The site posed a mixed chemical problem: a binder had to cover nonpolar side chains where a strand meets two helices, while satisfying backbone polar groups and the positive charges around the edge. The target was a type II toxin-antitoxin system RelE/ParE family toxin from Duganella, and the binder was a 112-residue nanobody.

Target sequence: MTLPITFDPAATADVVDAVHWYEGQRKGLGARFYAEMTRVVKLAAAHPLRYPLTQSDIRRISLHRFPYSIYFRVEPKRLVVLAVFHARRNPSRLTP

Starting nanobody: EVQLVESGGGLVQAGGSLRLSCVASGIKISSNAMAWYRQPPGNERDWVATIFEDLKIMADSVKGRFTVSRDNAKNTLYLQMNSLEPEDTATYYCWDQESKIWGQGTLVTVSS

Backbone model:
Amino acid sequence: MTLPITFDPAATADVVDAVHWYEGQRKGLGARFYAEMTRVVKLAAAHPLRYPLTQSDIRRISLHRFPYSIYFRVEPKRLVVLAVFHARRNPSRLTP
Amino acid sequence: EVQLVESGGGLVQAGGSLRLSCVASGIKISSNAMAWYRQPPGNERDWVATIFEDLKIMADSVKGRFTVSRDNAKNTLYLQMNSLEPEDTATYYCWDQESKIWGQGTLVTVSS
């Protein structure tokens, strides 16, 4: 059973920024980023406990073809995407 | 068989509004990443909007004027178009990322 997915507003902003940045680099590249990001989030929602905790209750899954990681929390009835960060970025927003 | 059928296109004056619908069959769209594209006369298809779960992203050219949404009970994707400009004249297509199926398109013509 796949958990319903919710994006926190900050995570939505992360995705918007990444998509527009990649699209500005090359037409269609933003769409490729978005396709992999959505596929990876769906995979996490189908197997929410498969992915390692980073700290507290936050889990991470990385994209393969883009240097980004998705940070999420598993709640009883949903998966919440908290951040979509470039690999070199400090994840300070996620610290308690 | 997967099919996407757009409707709601037509002739509208600049500044007007239209709502496009895309009815899906053969798939459930509730968890799919779906998109609207448009093809102006004589040009390539351009991305307009995407929706995935509660995540909605609009192209810069339509941000603040267009809104993407869906009704899962009706298995239907919508594009609400406000403050239409002549440059919005195009055939509008819906697209399902998972099946890679396109609709047949609905023509929107915006007159000045």

Numbering is sequential along each chain, not by an antibody scheme. Each design was made from the best sequence so far, called the parent sequence. All structures and outcomes were computed, and none was measured experimentally.

## Design 1

L55F+I57V was entered as a large predicted regression from the parent sequence. In CDR2, L55 had nestled among target F7, T12, V15 and Y34, with I57 against target V16 and Y34. The variant could not be placed reliably. Phenylalanine may have crowded a space suited to leucine, although the two replacements were not separated.

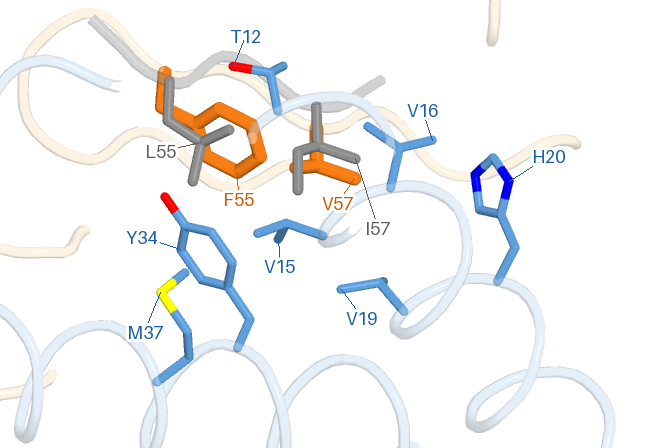
L55F+I57V near target T12, V15, V16 and Y34, with old side chains gray, new ones orange and target residues blue. The close-ups each come from a single predicted structure, whose polar contacts are dashed; the text counts only contacts that most of the models share.

## Design 2

Judged against the parent sequence, S31W+D54N conferred improved predicted binding. Binder position 31 kept its backbone hydrogen bond to target K42. Like the aspartate, N54 touched target T6 and hydrogen-bonded to the F7 backbone, but it also packed against F7. Binder W47 and I57 reached target V19, while binder E44 lost its salt bridge to target K27. A neutral amide may be cheaper to bury than a carboxylate, though either replacement could have supplied the gain. Both were carried forward.

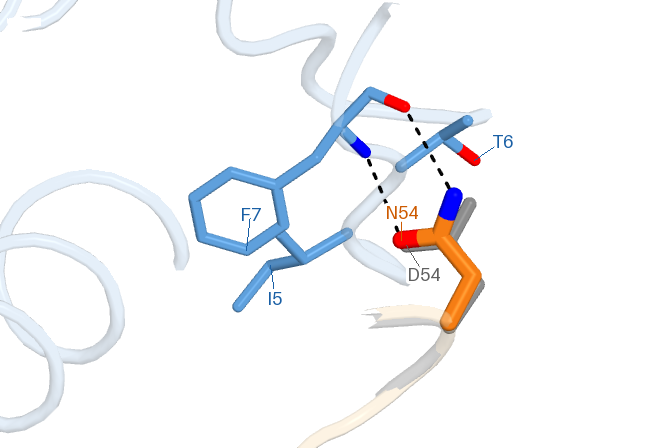
D54N beside target I5, T6 and F7.

## Design 3

Under M58Y+E98D, predicted binding was essentially preserved. Binder position 58 bonded to target H20 through its backbone, which tyrosine also supplied. The shorter D98 still formed a salt bridge with target K42, though binder I57 lost contact with target V16. The parent sequence was retained.

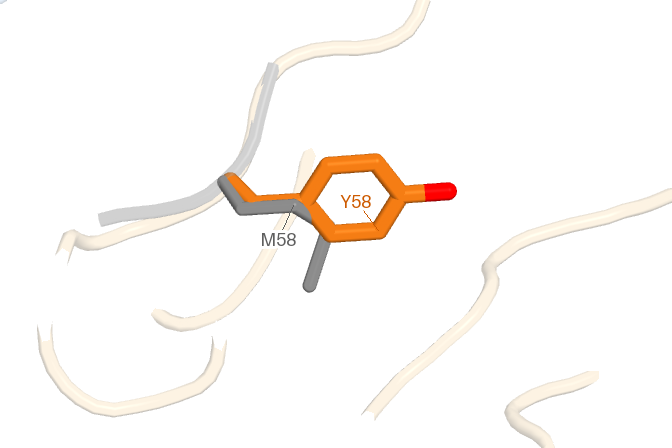
M58Y, with no target residue near enough to be drawn.

## Design 4

As for N54T+E98I, the nanobody was predicted to bind far more loosely, and no dependable pose emerged. Isoleucine could not replace the salt bridge from E98 to target K42, and branched threonine may have missed the hydrogen bond from N54 to the target F7 backbone.

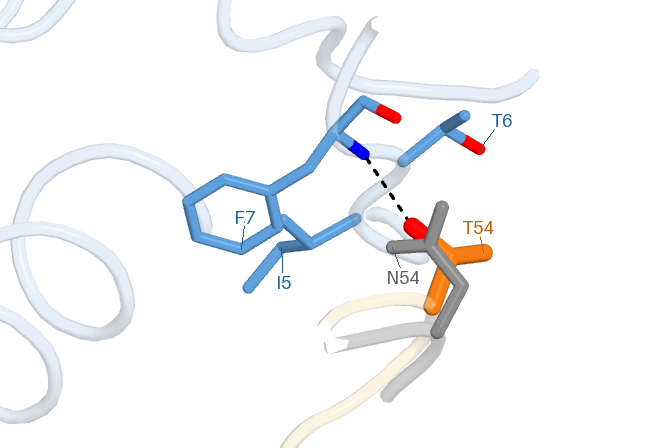
N54T beside target I5, T6 and F7.

## Design 5

When F52W+E98D was applied, modelled binding persisted about unchanged. W52 kept phenylalanine's contacts with target I5, F7, T38 and K42 and added V41, while D98 still paired with target K42. Binder E44 regained target K27, but binder A33 left target T38. Gains and losses may have cancelled, and neither replacement was kept.

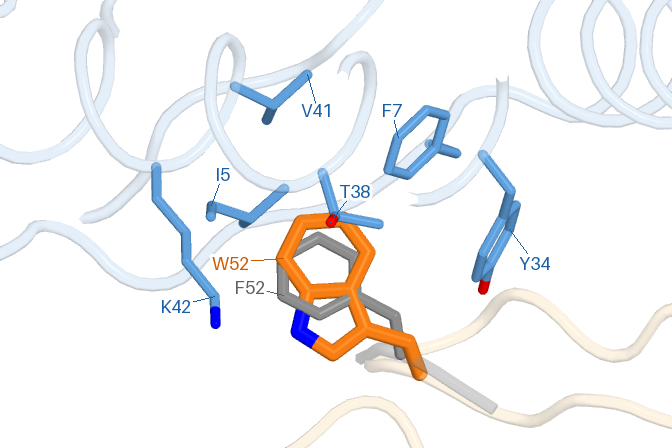
F52W among target I5, F7, T38, V41 and K42.

## Design 6

The prediction for I51R+M58L was weaker binding. Binder position 51 only grazed target Y34 before and after, and L58 kept the backbone hydrogen bond to target H20. These contacts did not explain the decline.

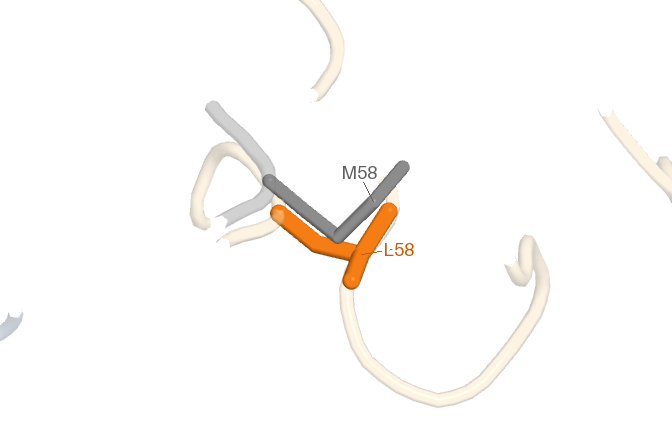
M58L, with no target residue within drawing distance.

## Design 7

N54R+E98D registered as a large computed regression. R54 made no lasting target contact, giving up asparagine's packing on target T6 and F7 and its bond to the F7 backbone. New contacts elsewhere with target E23 and Y34 did not compensate. D98 kept its salt bridge and had appeared in two neutral designs, so the long, charged arginine was the likelier cause.

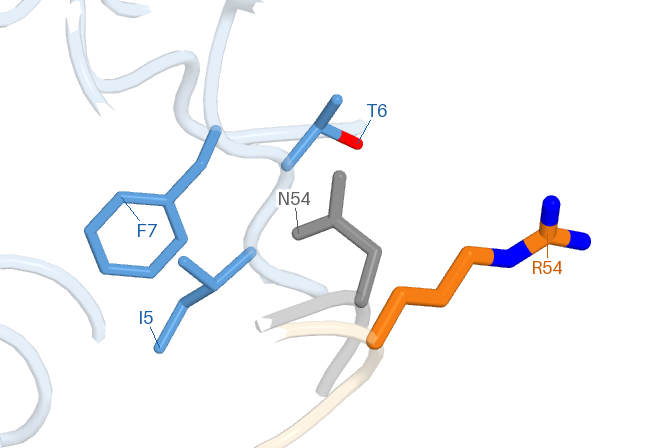
N54R beside target I5, T6 and F7.

## Design 8

Compared with the parent sequence, I57F+E98D conferred diminished predicted binding. F57 still touched target V16, V19 and Y34, D98 held target K42, and the E44 bridge to target K27 returned. However, binder W47, L55 and M58 lost their respective contacts with target V19, V15 and H20. The bulky ring plausibly pushed its neighbours off this helix.

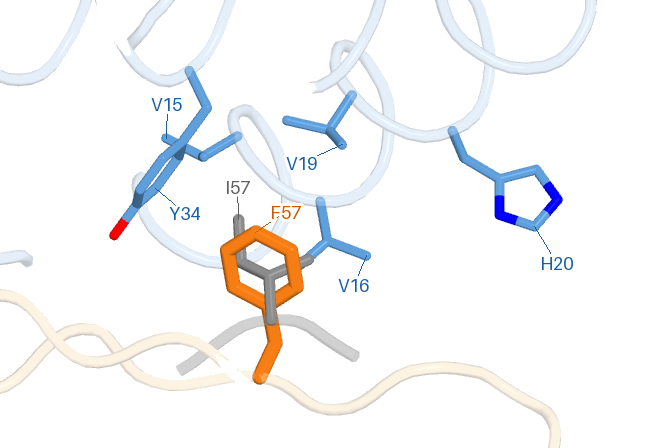
I57F against target V15, V16, V19, H20 and Y34.

## Design 9

Under E53Y+Q97D, predicted binding was improved. Y53 extended glutamate's contact with target I5 to P4, and aromatic rings often pack well on proline. In CDR3, D97 stayed against target A35 and exchanged glutamine's hydrogen bond to target T38 for a salt bridge with R39. Binder E44 also regained target K27. The contributions were not separated, and both replacements joined the parent sequence.

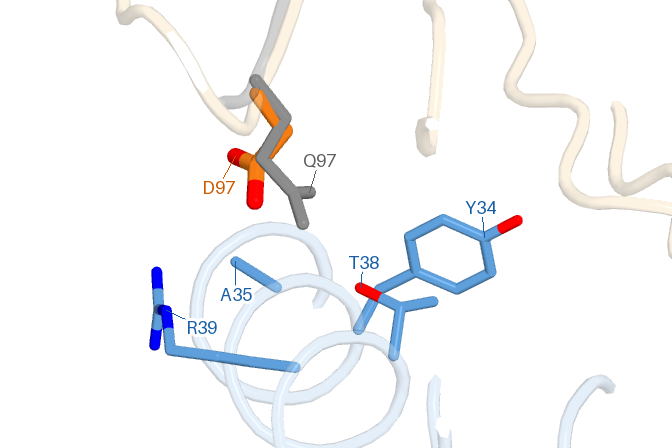
Q97D near target Y34, A35, T38 and R39.

## Design 10

Regarding I51L+Y53R, the nanobody was expected to bind much more loosely, and its placement became uncertain. I51 had scarcely met target Y34, whereas Y53 had covered target P4 and I5. Arginine may have suited that nonpolar patch poorly, or leucine may have altered the support for CDR2.

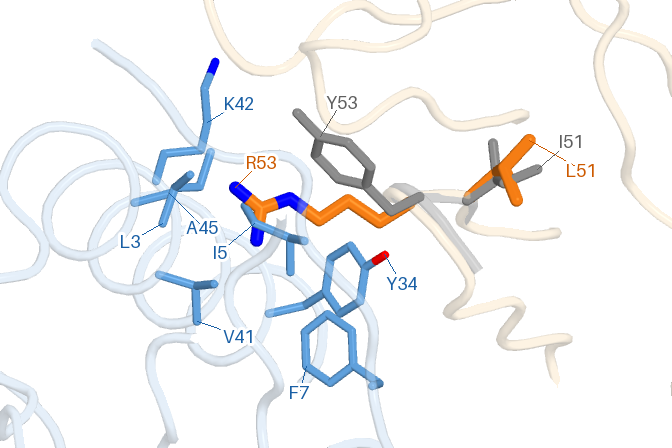
I51L+Y53R laid onto the parent sequence's pose, near target L3, I5, F7 and Y34.

## Design 11

When F52W+E98D was applied to the updated parent sequence, modelled binding weakened. D98 kept its salt bridge, but F52 already reached target V41, so tryptophan added no packing partner and lost the backbone hydrogen bond to target Y34. In CDR1, W31 and N32 lost their hydrogen bonds to target K42, and A33 left target T38. A pair tolerated in design 5 apparently had more to disturb here.

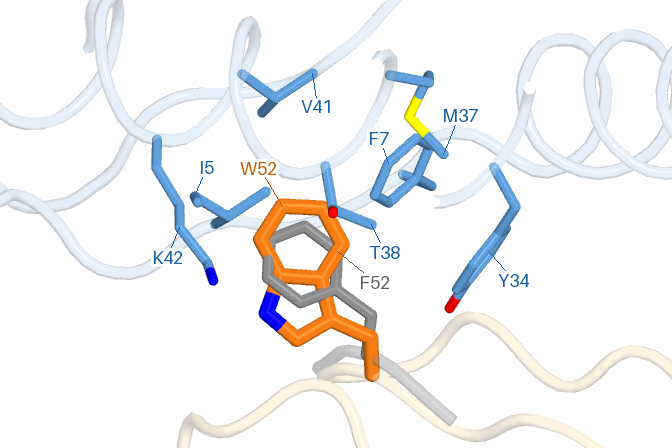
F52W among target I5, F7, Y34, T38, V41 and K42.

## Design 12

The expectation for I57R+D97G was greatly weakened binding, with no trustworthy pose. Arginine put a charge where isoleucine had lain on target V15, V16, V19 and Y34, and glycine removed the partner of target R39. Either could have been costly.

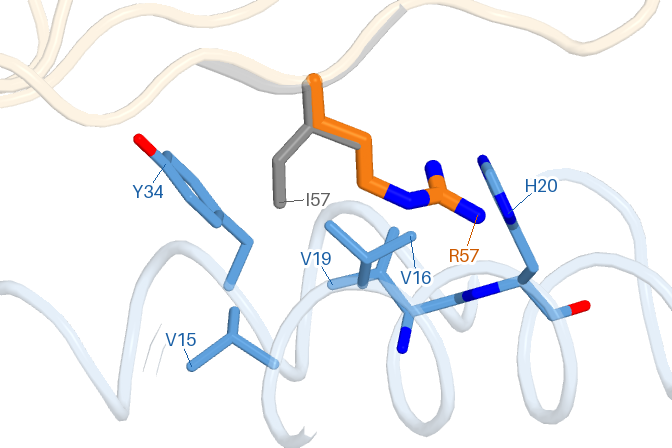
I57R laid onto the parent sequence's pose, near target V15, V16, V19 and Y34.

## Design 13

A33D+I57V was entered as no appreciable predicted change. D33 added a hydrogen bond to alanine's contact with target T38, while the smaller V57 lost target V15 but kept V16, V19 and Y34. Binder D60 gained packing and a hydrogen bond with target H20, perhaps offsetting bonds lost from binder W31 and N32 to target K42 and from binder F52 to target Y34. The parent sequence stayed.

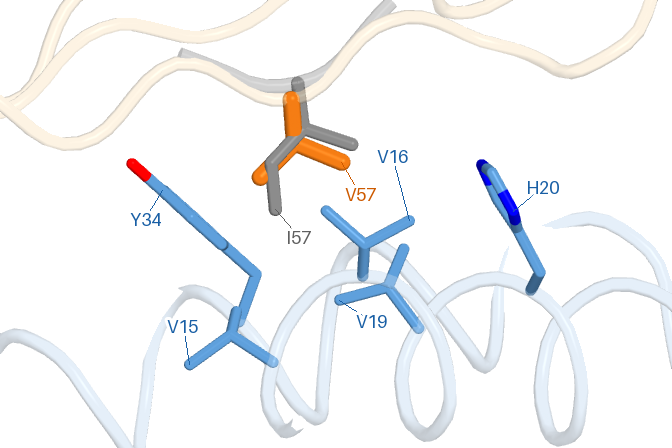
I57V against target V15, V16, V19, H20 and Y34.

## Design 14

Relative to the parent sequence, I51H+N54L conferred sharply diminished predicted binding and left the pose unresolved. Leucine's side chain could not reproduce asparagine's hydrogen bond to the target F7 backbone. Histidine may also have contributed, although I51 had only brushed target Y34.

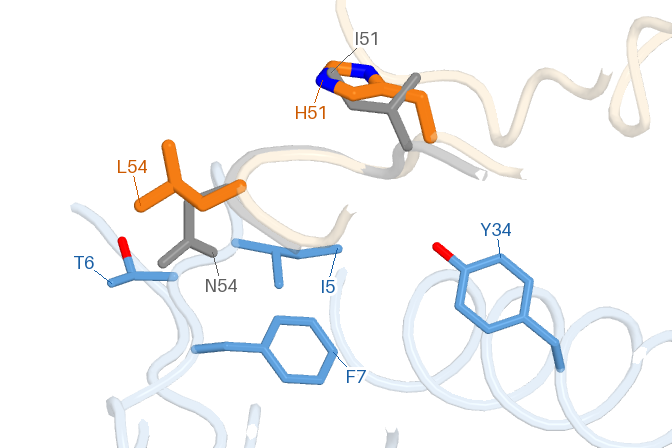
I51H+N54L near target I5, T6, F7 and Y34.

## Design 15

Under Y53W+L55T, computed binding was severely impaired, and no reliable arrangement was found. Small, polar threonine probably underfilled leucine's space among target F7, T12, V15 and Y34. Tryptophan may also have fitted target P4 and I5 less well than tyrosine.

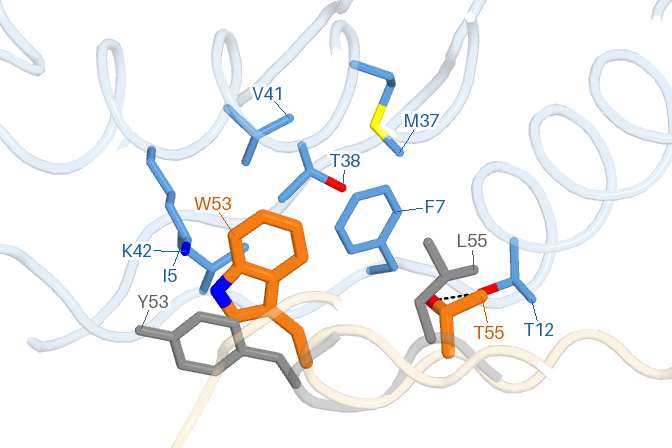
Y53W+L55T near target I5, F7, T12 and M37.

## Design 16

As for N32E+D97G, the nanobody was predicted to bind more loosely. E32 turned a hydrogen bond with target K42 into a salt bridge, but G97 surrendered target A35 and R39. Backbone hydrogen bonds from binder W31 to target K42 and binder F52 to target Y34 also disappeared. Another acid at K42, already paired with binder E98, seemingly could not repay these losses.

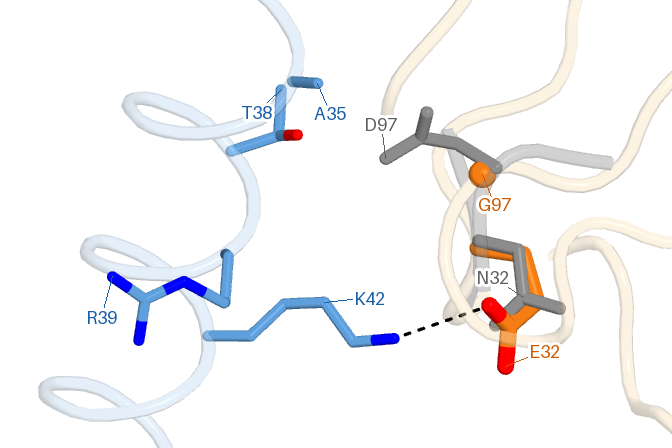
N32E+D97G near target A35, T38, R39 and K42.

## What the predictions favored

The best sequence was design 9, carrying S31W+E53Y+D54N+Q97D. It was predicted to bind far better than the start, with a confidently modelled interface.

Final nanobody: EVQLVESGGGLVQAGGSLRLSCVASGIKISWNAMAWYRQPPGNERDWVATIFYNLKIMADSVKGRFTVSRDNAKNTLYLQMNSLEPEDTATYYCWDDESKIWGQGTLVTVSS

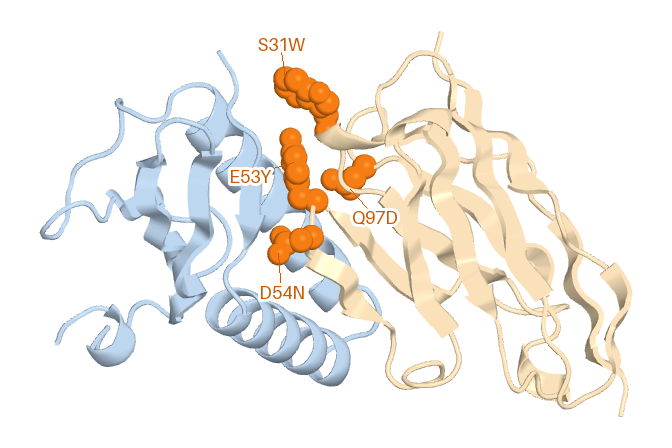
The final complex, with the target pale blue, the binder pale orange and side chains that differ from the start as orange spheres.

The predictions favored an interface centred on CDR2. Aromatic F52 and Y53 covered the target strand, aliphatic L55 and I57 lay against the helices, and the neutral amide of N54 bonded to the target F7 backbone. Around this core, binder acids met separate positive charges: E44 and D46 at target K27, D97 at target R39, and E98 at target K42. Binder W31 touched target T2, though its own benefit was never isolated.

Valine at binder position 57 and aspartate at 98 appeared tolerable in some pairings, and tryptophan at 52 offered no gain. The predictions disfavored designs that replaced I51 or L55, put threonine, arginine or leucine at 54, arginine or tryptophan at 53, or phenylalanine or arginine at 57, or removed the acid at 97 or 98. Because every replacement came paired with another, these single-position preferences remain inferences.